Minibinder variants against 2-oxo-4-hydroxy-4-carboxy-5-ureidoimidazoline decarboxylase

This site on 2-oxo-4-hydroxy-4-carboxy-5-ureidoimidazoline decarboxylase poses a problem of mixed chemistry. A binder has to cover a hydrophobic patch, meet a cluster of basic side chains flanked by glutamates, and fit against exposed backbone. All structures and binding outcomes here are predicted by computation, and none has been measured.

Target sequence: MNRDAFLSRSGGVYEKTPWICEGAWDAGFIRESLDLHGGLPSLLESFFEQHASAAQRLELLRSHPDLAGKLAAAKQLTVESTQEQKGAGLDQCSPEELAEFQALNGRYTEKFGFPFILAVAGYDRQGILEVFRRRMDHAYDEELKEALAQVHKIAKIRIQRECAASS

Starting design, a minibinder of 73 residues: HGNHSPSEYSNMIFNTMLELIDTWETIDFLEEMLEEDPDNEELRENIRRIERRARELERRIERLQRELRRAAQ

Predicted structure:
């Protein structure tokens, strides 16, 4: 596999941050793994941790859409649905739940200076709220590390989904 | 498989909708990359593959919505 093929396949796994895949390739990190399914997430994370400045870490976090934005987009989808679809529960976030998420997001962003980032696969709404409340109590450095870990986890999930789809 | 409660189906729909939105965001970014390299057939094929995933998620949402309606009777 060449550089252009790699970037075309995997260059989008870090949200709006293509230099991670580009840099990992150019530094020779990708040459050690031919199994893009099992080895690639760890190689990209390792490259990032070795090369990212403090400013680049914040740029990565700030490029990620926050959870409240995703919930608003999901609610917009239900607003554009037929009345029958809305009656069947297509509005997947109550006004009260959305308001709580938006309030928590505002407090989180004010405290930490970057969006709340969580790999949400497998959570229910209350589980997300519990994590949100717990992470509000973190010190800045603790939360910075956690947010970056979630970005890496999201990239890993994206890579795994790409691999499942390539058969 | 099996029978789930209405709240379980609602949560499954919630998670699937979030995955679908993430998938659309990925497609949008890859389309921006394609605009900068319009002859890149491998990138175009990657976009088609992820578009197929988006359609699978849409069908899953439709199935789960039918099951939610049945469970809520």
């Amino acid at each position: 596999m060449n550089r252009d093929a790699f970037l075309s396949r995997s260059g989008g796994v870090y949200e709006k941050t293509p230099w991670i895949c580009e840099g990992a390739w150019d530094a020779g990190f990708i040459r050690e793994s031919l199994d893009l399914h099992g080895g690639l997430p760890s190689l990209l994370e390792s490259f990032f941790e070795q090369h990212a400045s403090a400013a680049q870490r914040l740029e990565l976090l700030r490029s990620h859409p926050d959870l409240a934005g995703k919930l608003a987009a999901a609610k917009q989808l239900t607003v554009e649905s037929t009345q029958e679809q809305k009656g069947a529960g297509l509005d997947q976030c109550s006004p009260e739940e959305l308001a709580e998420f938006q309030a928590l997001n505002g407090r989180y962003t004010e405290k930490f200076g970057f969006p709340f980032i969580l790999a949400v696969a497998g959570y229910d709404r209350q589980g997300i709220l519990e994590v949100f409340r717990r992470r509000m109590d973190h010190a800045y450095d603790e939360e910075l590390k956690e947010a970056l870990a979630q970005v890496h986890k999201i990239a890993k999930i994206r890579i795994q989904r790409e691999c499942a789809a390539s058969s | 498989h099996g029978n789930h409660s209405p709240s379980e189906y609602s949560n499954m729909i919630f998670n699937t909708m979030l995955e679908l939105i993430d998938t659309w965001e990925t497609i949008d970014f890859l389309e921006e990359m394609l605009e900068e390299d319009p002859d890149n057939e491998e990138l175009r094929e990657n976009i088609r593959r992820i578009e197929r995933r988006a359609r699978e998620l849409e069908r899953r949402i439709e199935r789960l919505q039918r099951e939610l309606r049945r469970a809520a009777q």

The binder's first helix lays F14, L18, I21 and W24 across the hydrophobic patch, while its D22 pairs with target K70, R158 and R161. The second helix reaches target A5, S8 and R9. Each mutant is made from and compared with the current lead, initially the starting design.

1. F29D/E42I is predicted to be advantageous. On the first helix, F29 lies against target G12 and K16, whereas the aspartate hydrogen-bonds to the K16 backbone, despite sitting near the like charge of target E15. On the second helix, I42 keeps the glutamate's contacts with target A5 and S8 without its charge. Binder E25 also gains salt bridges to target K70 and R158. Neither mutation can be credited alone, and both pass into the current lead.

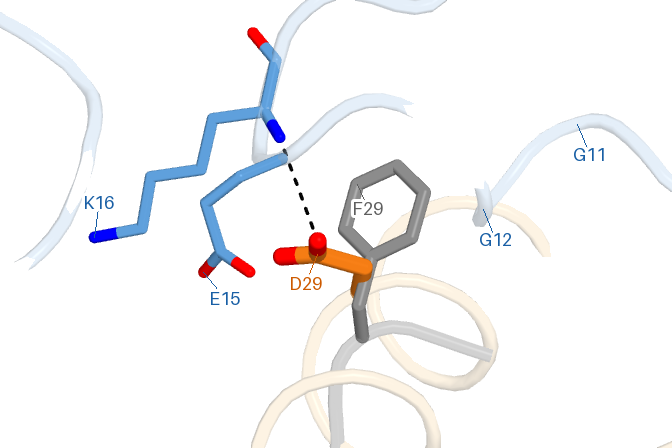
F29D beside target G11, G12, E15 and K16, with the old side chain gray, the new one orange and target residues blue. Only one of the repeated predictions is pictured each time, with dashes for its possible hydrogen bonds; the discussion ignores those that don't recur across predictions.

2. E19D is predicted to be tolerated, with no real change. Binder E19, on the first helix, both rests against target R161 and forms a salt bridge with it. The shorter aspartate keeps only the salt bridge, suggesting that the packing adds little. The current lead retains E19.

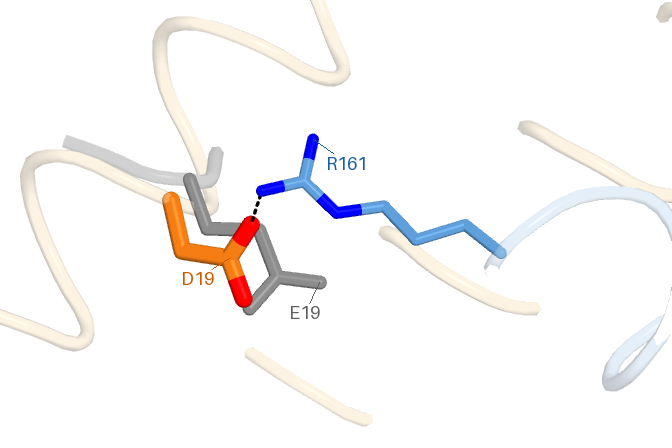
E19D with target R161.

3. For D29S/I42V, the prediction is that the pair is tolerated. Serine gives up the hydrogen bond to the target K16 backbone and only grazes that loop, while valine keeps target S8 but loses A5. Elsewhere, binder L68 meets target L90. The aspartate's hydrogen bond appears dispensable, but with no gain, neither mutation is kept.

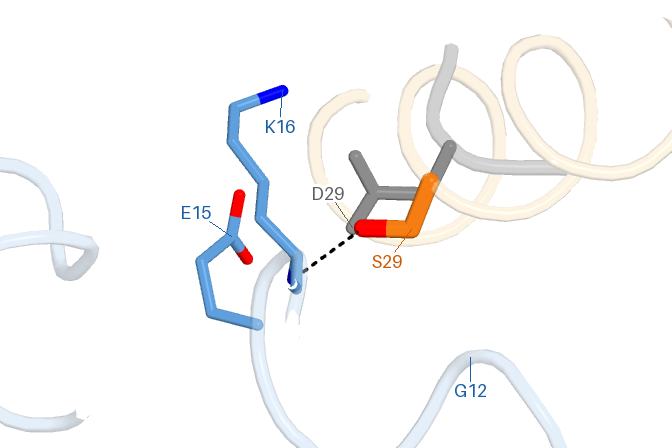
D29S near target G12, E15 and K16.

4. T26M is predicted to be advantageous. The threonine, on the first helix, scarcely reaches target G12 and R158, whereas methionine settles against R158. Its longer, flexible side chain probably fills space beside the arginine. Binder R49 also gains a salt bridge to target E162, and binder L68 contacts target L90. This mutant becomes the current lead.

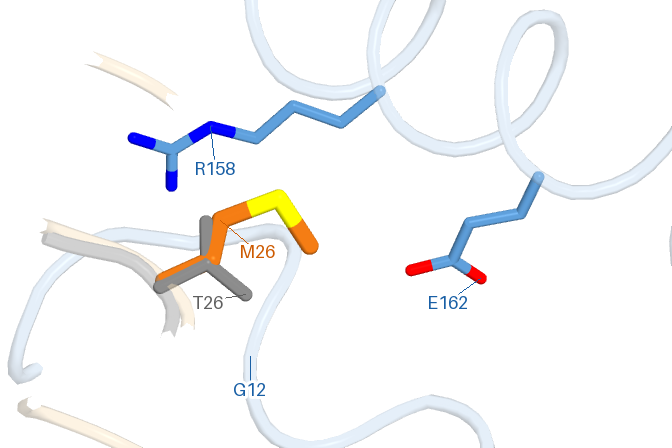
T26M among target G12, R158 and E162.

5. I42Q comes out as tolerated in the prediction. Isoleucine contacts target A5 and S8, while glutamine stays against A5 and hydrogen-bonds to its backbone. Since isoleucine, valine and glutamine fare alike, this position seems to have no particular need for a hydrophobic residue. I42 stays.

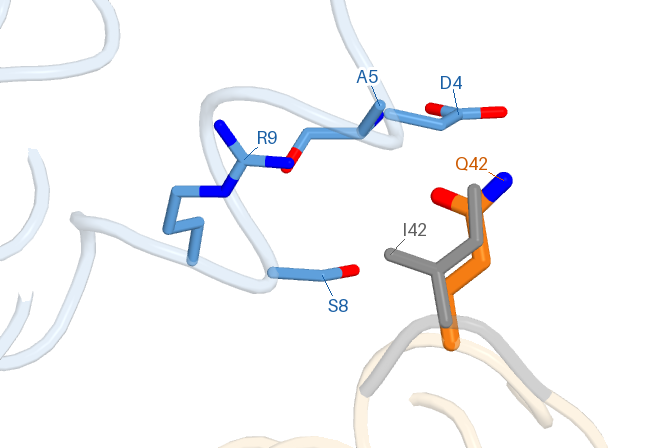
I42Q with target D4, A5, S8 and R9.

6. Together, I13L/M17W are predicted to be damaging. Both lie on the first helix, where leucine preserves the isoleucine's contact with target Q92, and tryptophan keeps the methionine's contact with target L77 and adds T78. However, binder F14 loses its backbone hydrogen bond to Q92. The bulky indole may shift the helix, though the two mutations are not separated. Both are dropped.

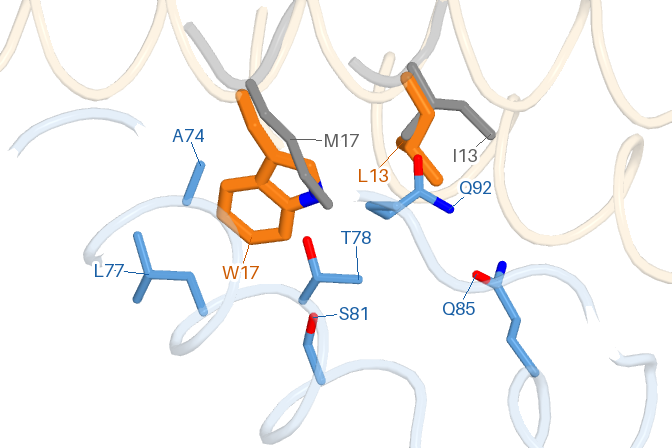
M17W and I13L near target A74, L77, T78 and Q92.

7. S10K/R49I is predicted to be damaging. Lysine, like serine at binder position 10, hardly engages target Q92 or R125. On the second helix, isoleucine trades the arginine's salt bridge to target E162 for contact with target A165. Binder M26 gains E162, but binder F14 loses its hydrogen bond to Q92, and binder M17 and L68 leave target L77 and L90. The lost charge pair is a plausible cause, though not an isolated one. The current lead stands.

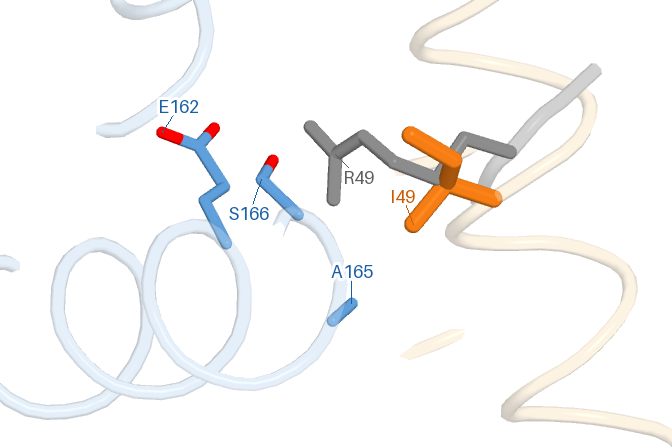
R49I beside target E162, A165 and S166.

8. The prediction for D29Y is that it is tolerated. Aspartate makes a salt bridge and a backbone hydrogen bond with target K16, but sits near target E15. Tyrosine simply lies against target G12 and K16. Packing and relief from repulsion may offset the lost polar contacts. D29 is retained.

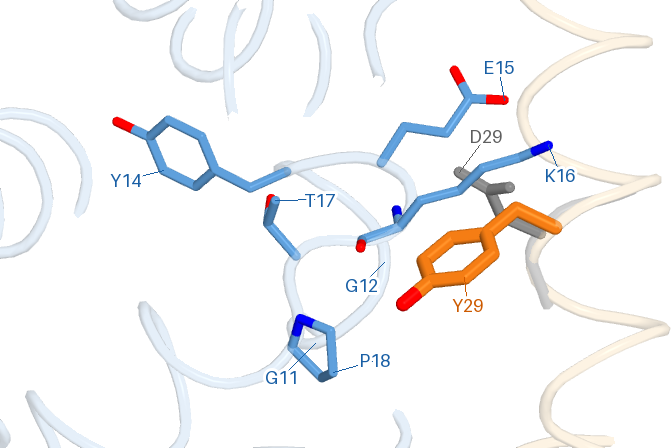
D29Y with the target stretch that includes G12, E15 and K16.

9. E19T is predicted to be tolerated. Threonine loses the salt bridge to target R161 and is almost out of its reach, while binder S10 gains a hydrogen bond to target R125 and binder M26 meets target G12. The bridge seems optional, perhaps because binder D22 also pairs with R161. The mutation is not carried forward.

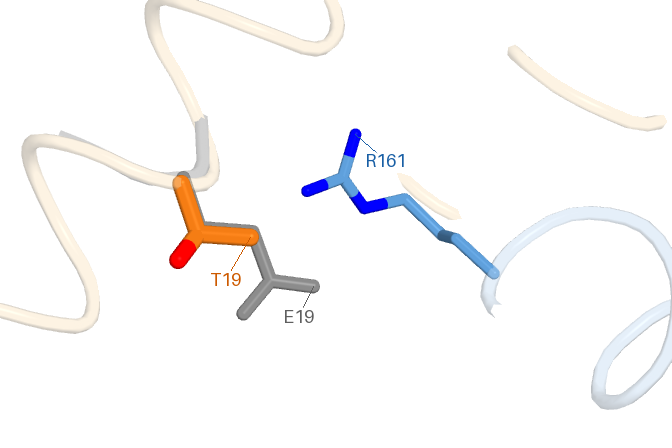
E19T next to target R161.

10. E25R, a charge reversal on the first helix, is predicted to be tolerated. Glutamate bridges to target K70 and R158 but lies close to target E15. Arginine pairs with E15 instead and keeps the contact with target P65, while binder D22 loses its bridge to K70. Either charge apparently finds a partner here. The current lead keeps E25.

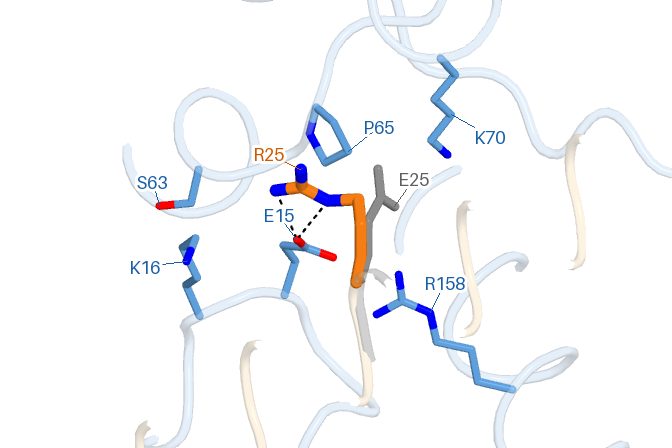
E25R among target E15, P65, K70 and R158.

11. L18I is predicted to be damaging. Both isomers contact target K70 and V120 from the first helix, so the contacts do not explain the result. Branching at the beta carbon may fit this spot, or the helix itself, less well. L18 remains.

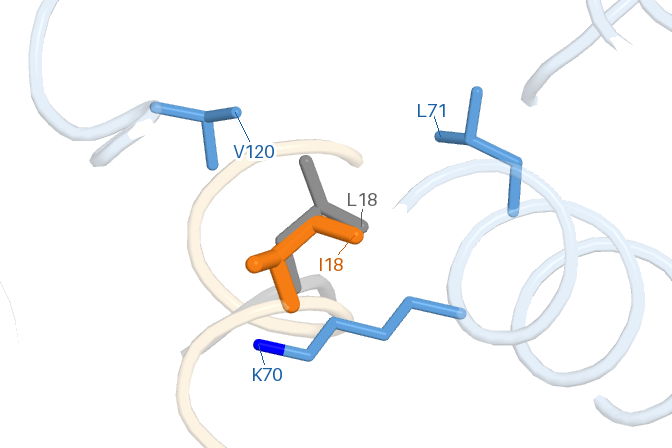
L18I with target K70, L71 and V120.

12. I50K is predicted to be advantageous. The isoleucine, on the second helix, only brushes target E162, whereas lysine forms a salt bridge with it. Binder M26 and D29 also come to rest against target G12. The gain probably reflects a complementary charge replacing a hydrocarbon beside the carboxylate. K50 joins the current lead.

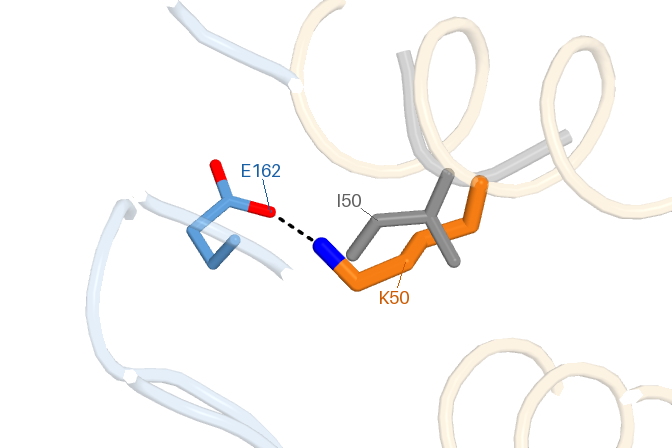
I50K beside target E162.

13. With L43I/N46V, the predicted effect is damaging. On the second helix, isoleucine keeps the leucine's contact with target S8, but valine cannot reproduce the asparagine's hydrogen bonds to the backbone of target S8 and R9. Their loss is the likelier cause, although both mutations add beta branching to a helix and neither is tested alone. The pair is set aside.

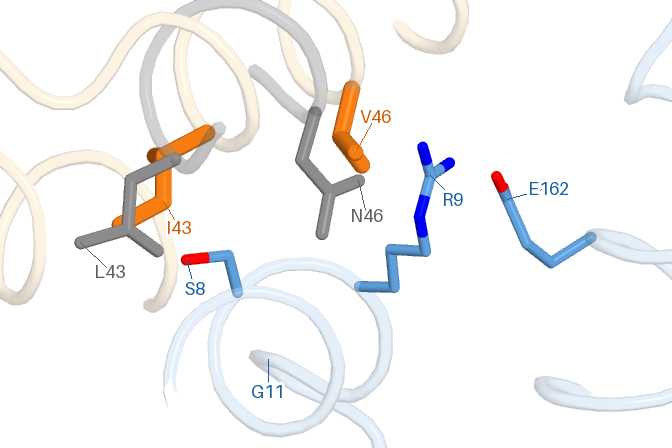
N46V and L43I near target S8, R9, G11 and E162.

14. E19K/E25G is predicted to be damaging. Lysine loses the salt bridge to target R161, and glycine gives up target P65, K70 and R158. Binder F14, M17 and L68 also lose contact with target D124, L77 and L90, respectively. Each glutamate is replaceable singly, so the cost may lie in glycine's flexibility, a positive charge near R161, or losing both acids at once. The current lead is unchanged.

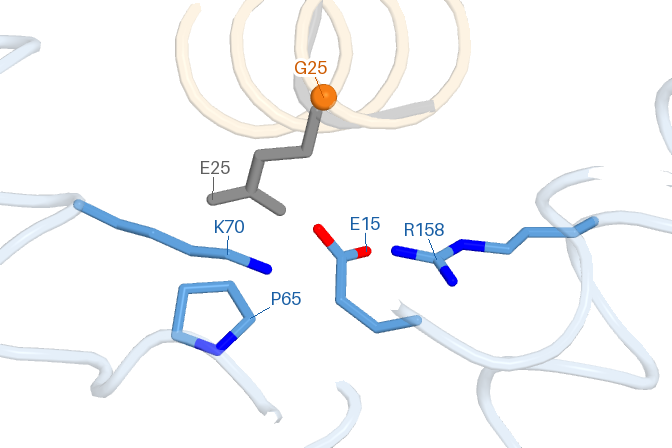
E25G with target E15, P65, K70 and R158.

15. In the prediction, N15Q/E25D is tolerated. Binder N15, on the first helix, hydrogen-bonds to the backbone of target G122 and Y123; glutamine bonds to that of V120 and Y123 and touches target A121. Aspartate loses the glutamate's contacts with target P65, K70 and R158 yet stays near target E15, and binder F14 leaves target D124. The effects may be small or may cancel. Neither mutation is kept.

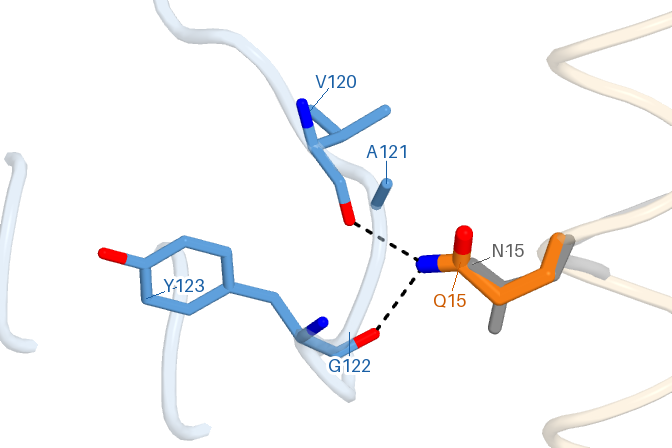
N15Q alongside target V120, A121, G122 and Y123.

16. E25D/D29R is predicted to be damaging. D25 again falls short of bridging to target K70 and R158. R29 pairs with target E15 and still touches target K16, but loses the backbone hydrogen bond there and the contact with target G12. Binder L30 leaves target G11, and binder E32 loses its bridge to K16. Because E25D is tolerated alongside N15Q, suspicion falls on the arginine or on the combination. Neither is adopted.

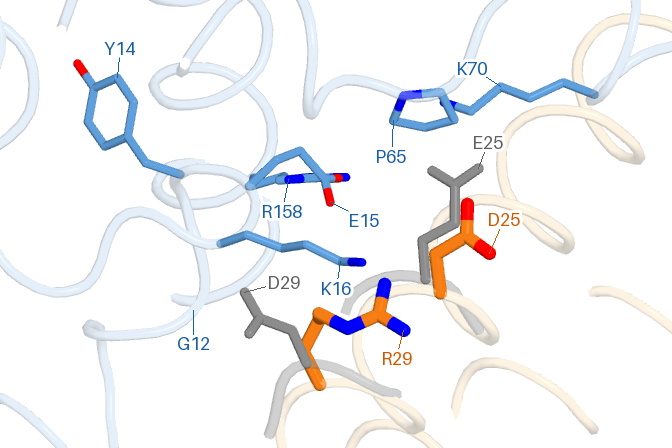
D29R and E25D among target G12, E15, K16, K70 and R158.

The best design overall carries T26M/F29D/E42I/I50K. It is predicted to bind far better than the start, and its interface is modelled with confidence.

Final sequence: HGNHSPSEYSNMIFNTMLELIDTWEMIDDLEEMLEEDPDNEILRENIRRKERRARELERRIERLQRELRRAAQ

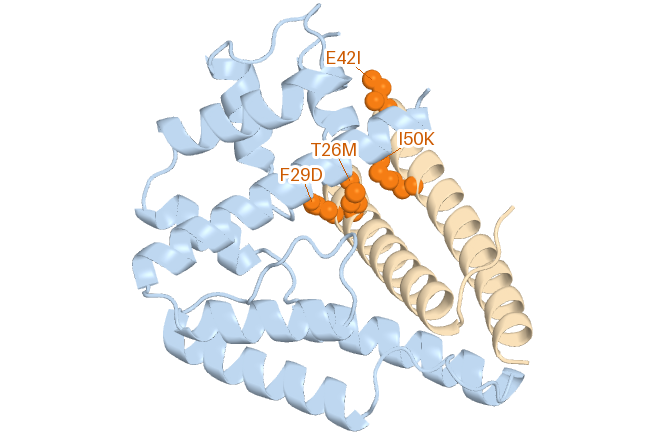
The final complex, with the target pale blue, the binder pale orange and side chains that differ from the start as orange spheres.

The predictions favor a first helix with a hydrophobic face: F14 against target L71 and I128, leucine at position 18 against target V120, and M17, I21 and W24 over target A74 and L77. Binder D22 meets the target's basic cluster, although it, like F14, I21 and W24, is never varied. The clearest gains come from methionine at binder position 26, against target R158, and lysine at 50, which joins R49 at target E162. Amide side chains at binder positions 15 and 46 appear to suit the exposed target backbone.

Other binder positions are more permissive: 19 accepts either acid or threonine, 25 either charge, 29 aspartate, serine or tyrosine, and 42 isoleucine, valine or glutamine. The predictions argue against isoleucine at 18. On the weaker evidence of paired mutations, they also discourage tryptophan at 17, lysine at 19 with glycine at 25, arginine at 29 with aspartate at 25, and hydrophobic replacements for binder N46 or R49.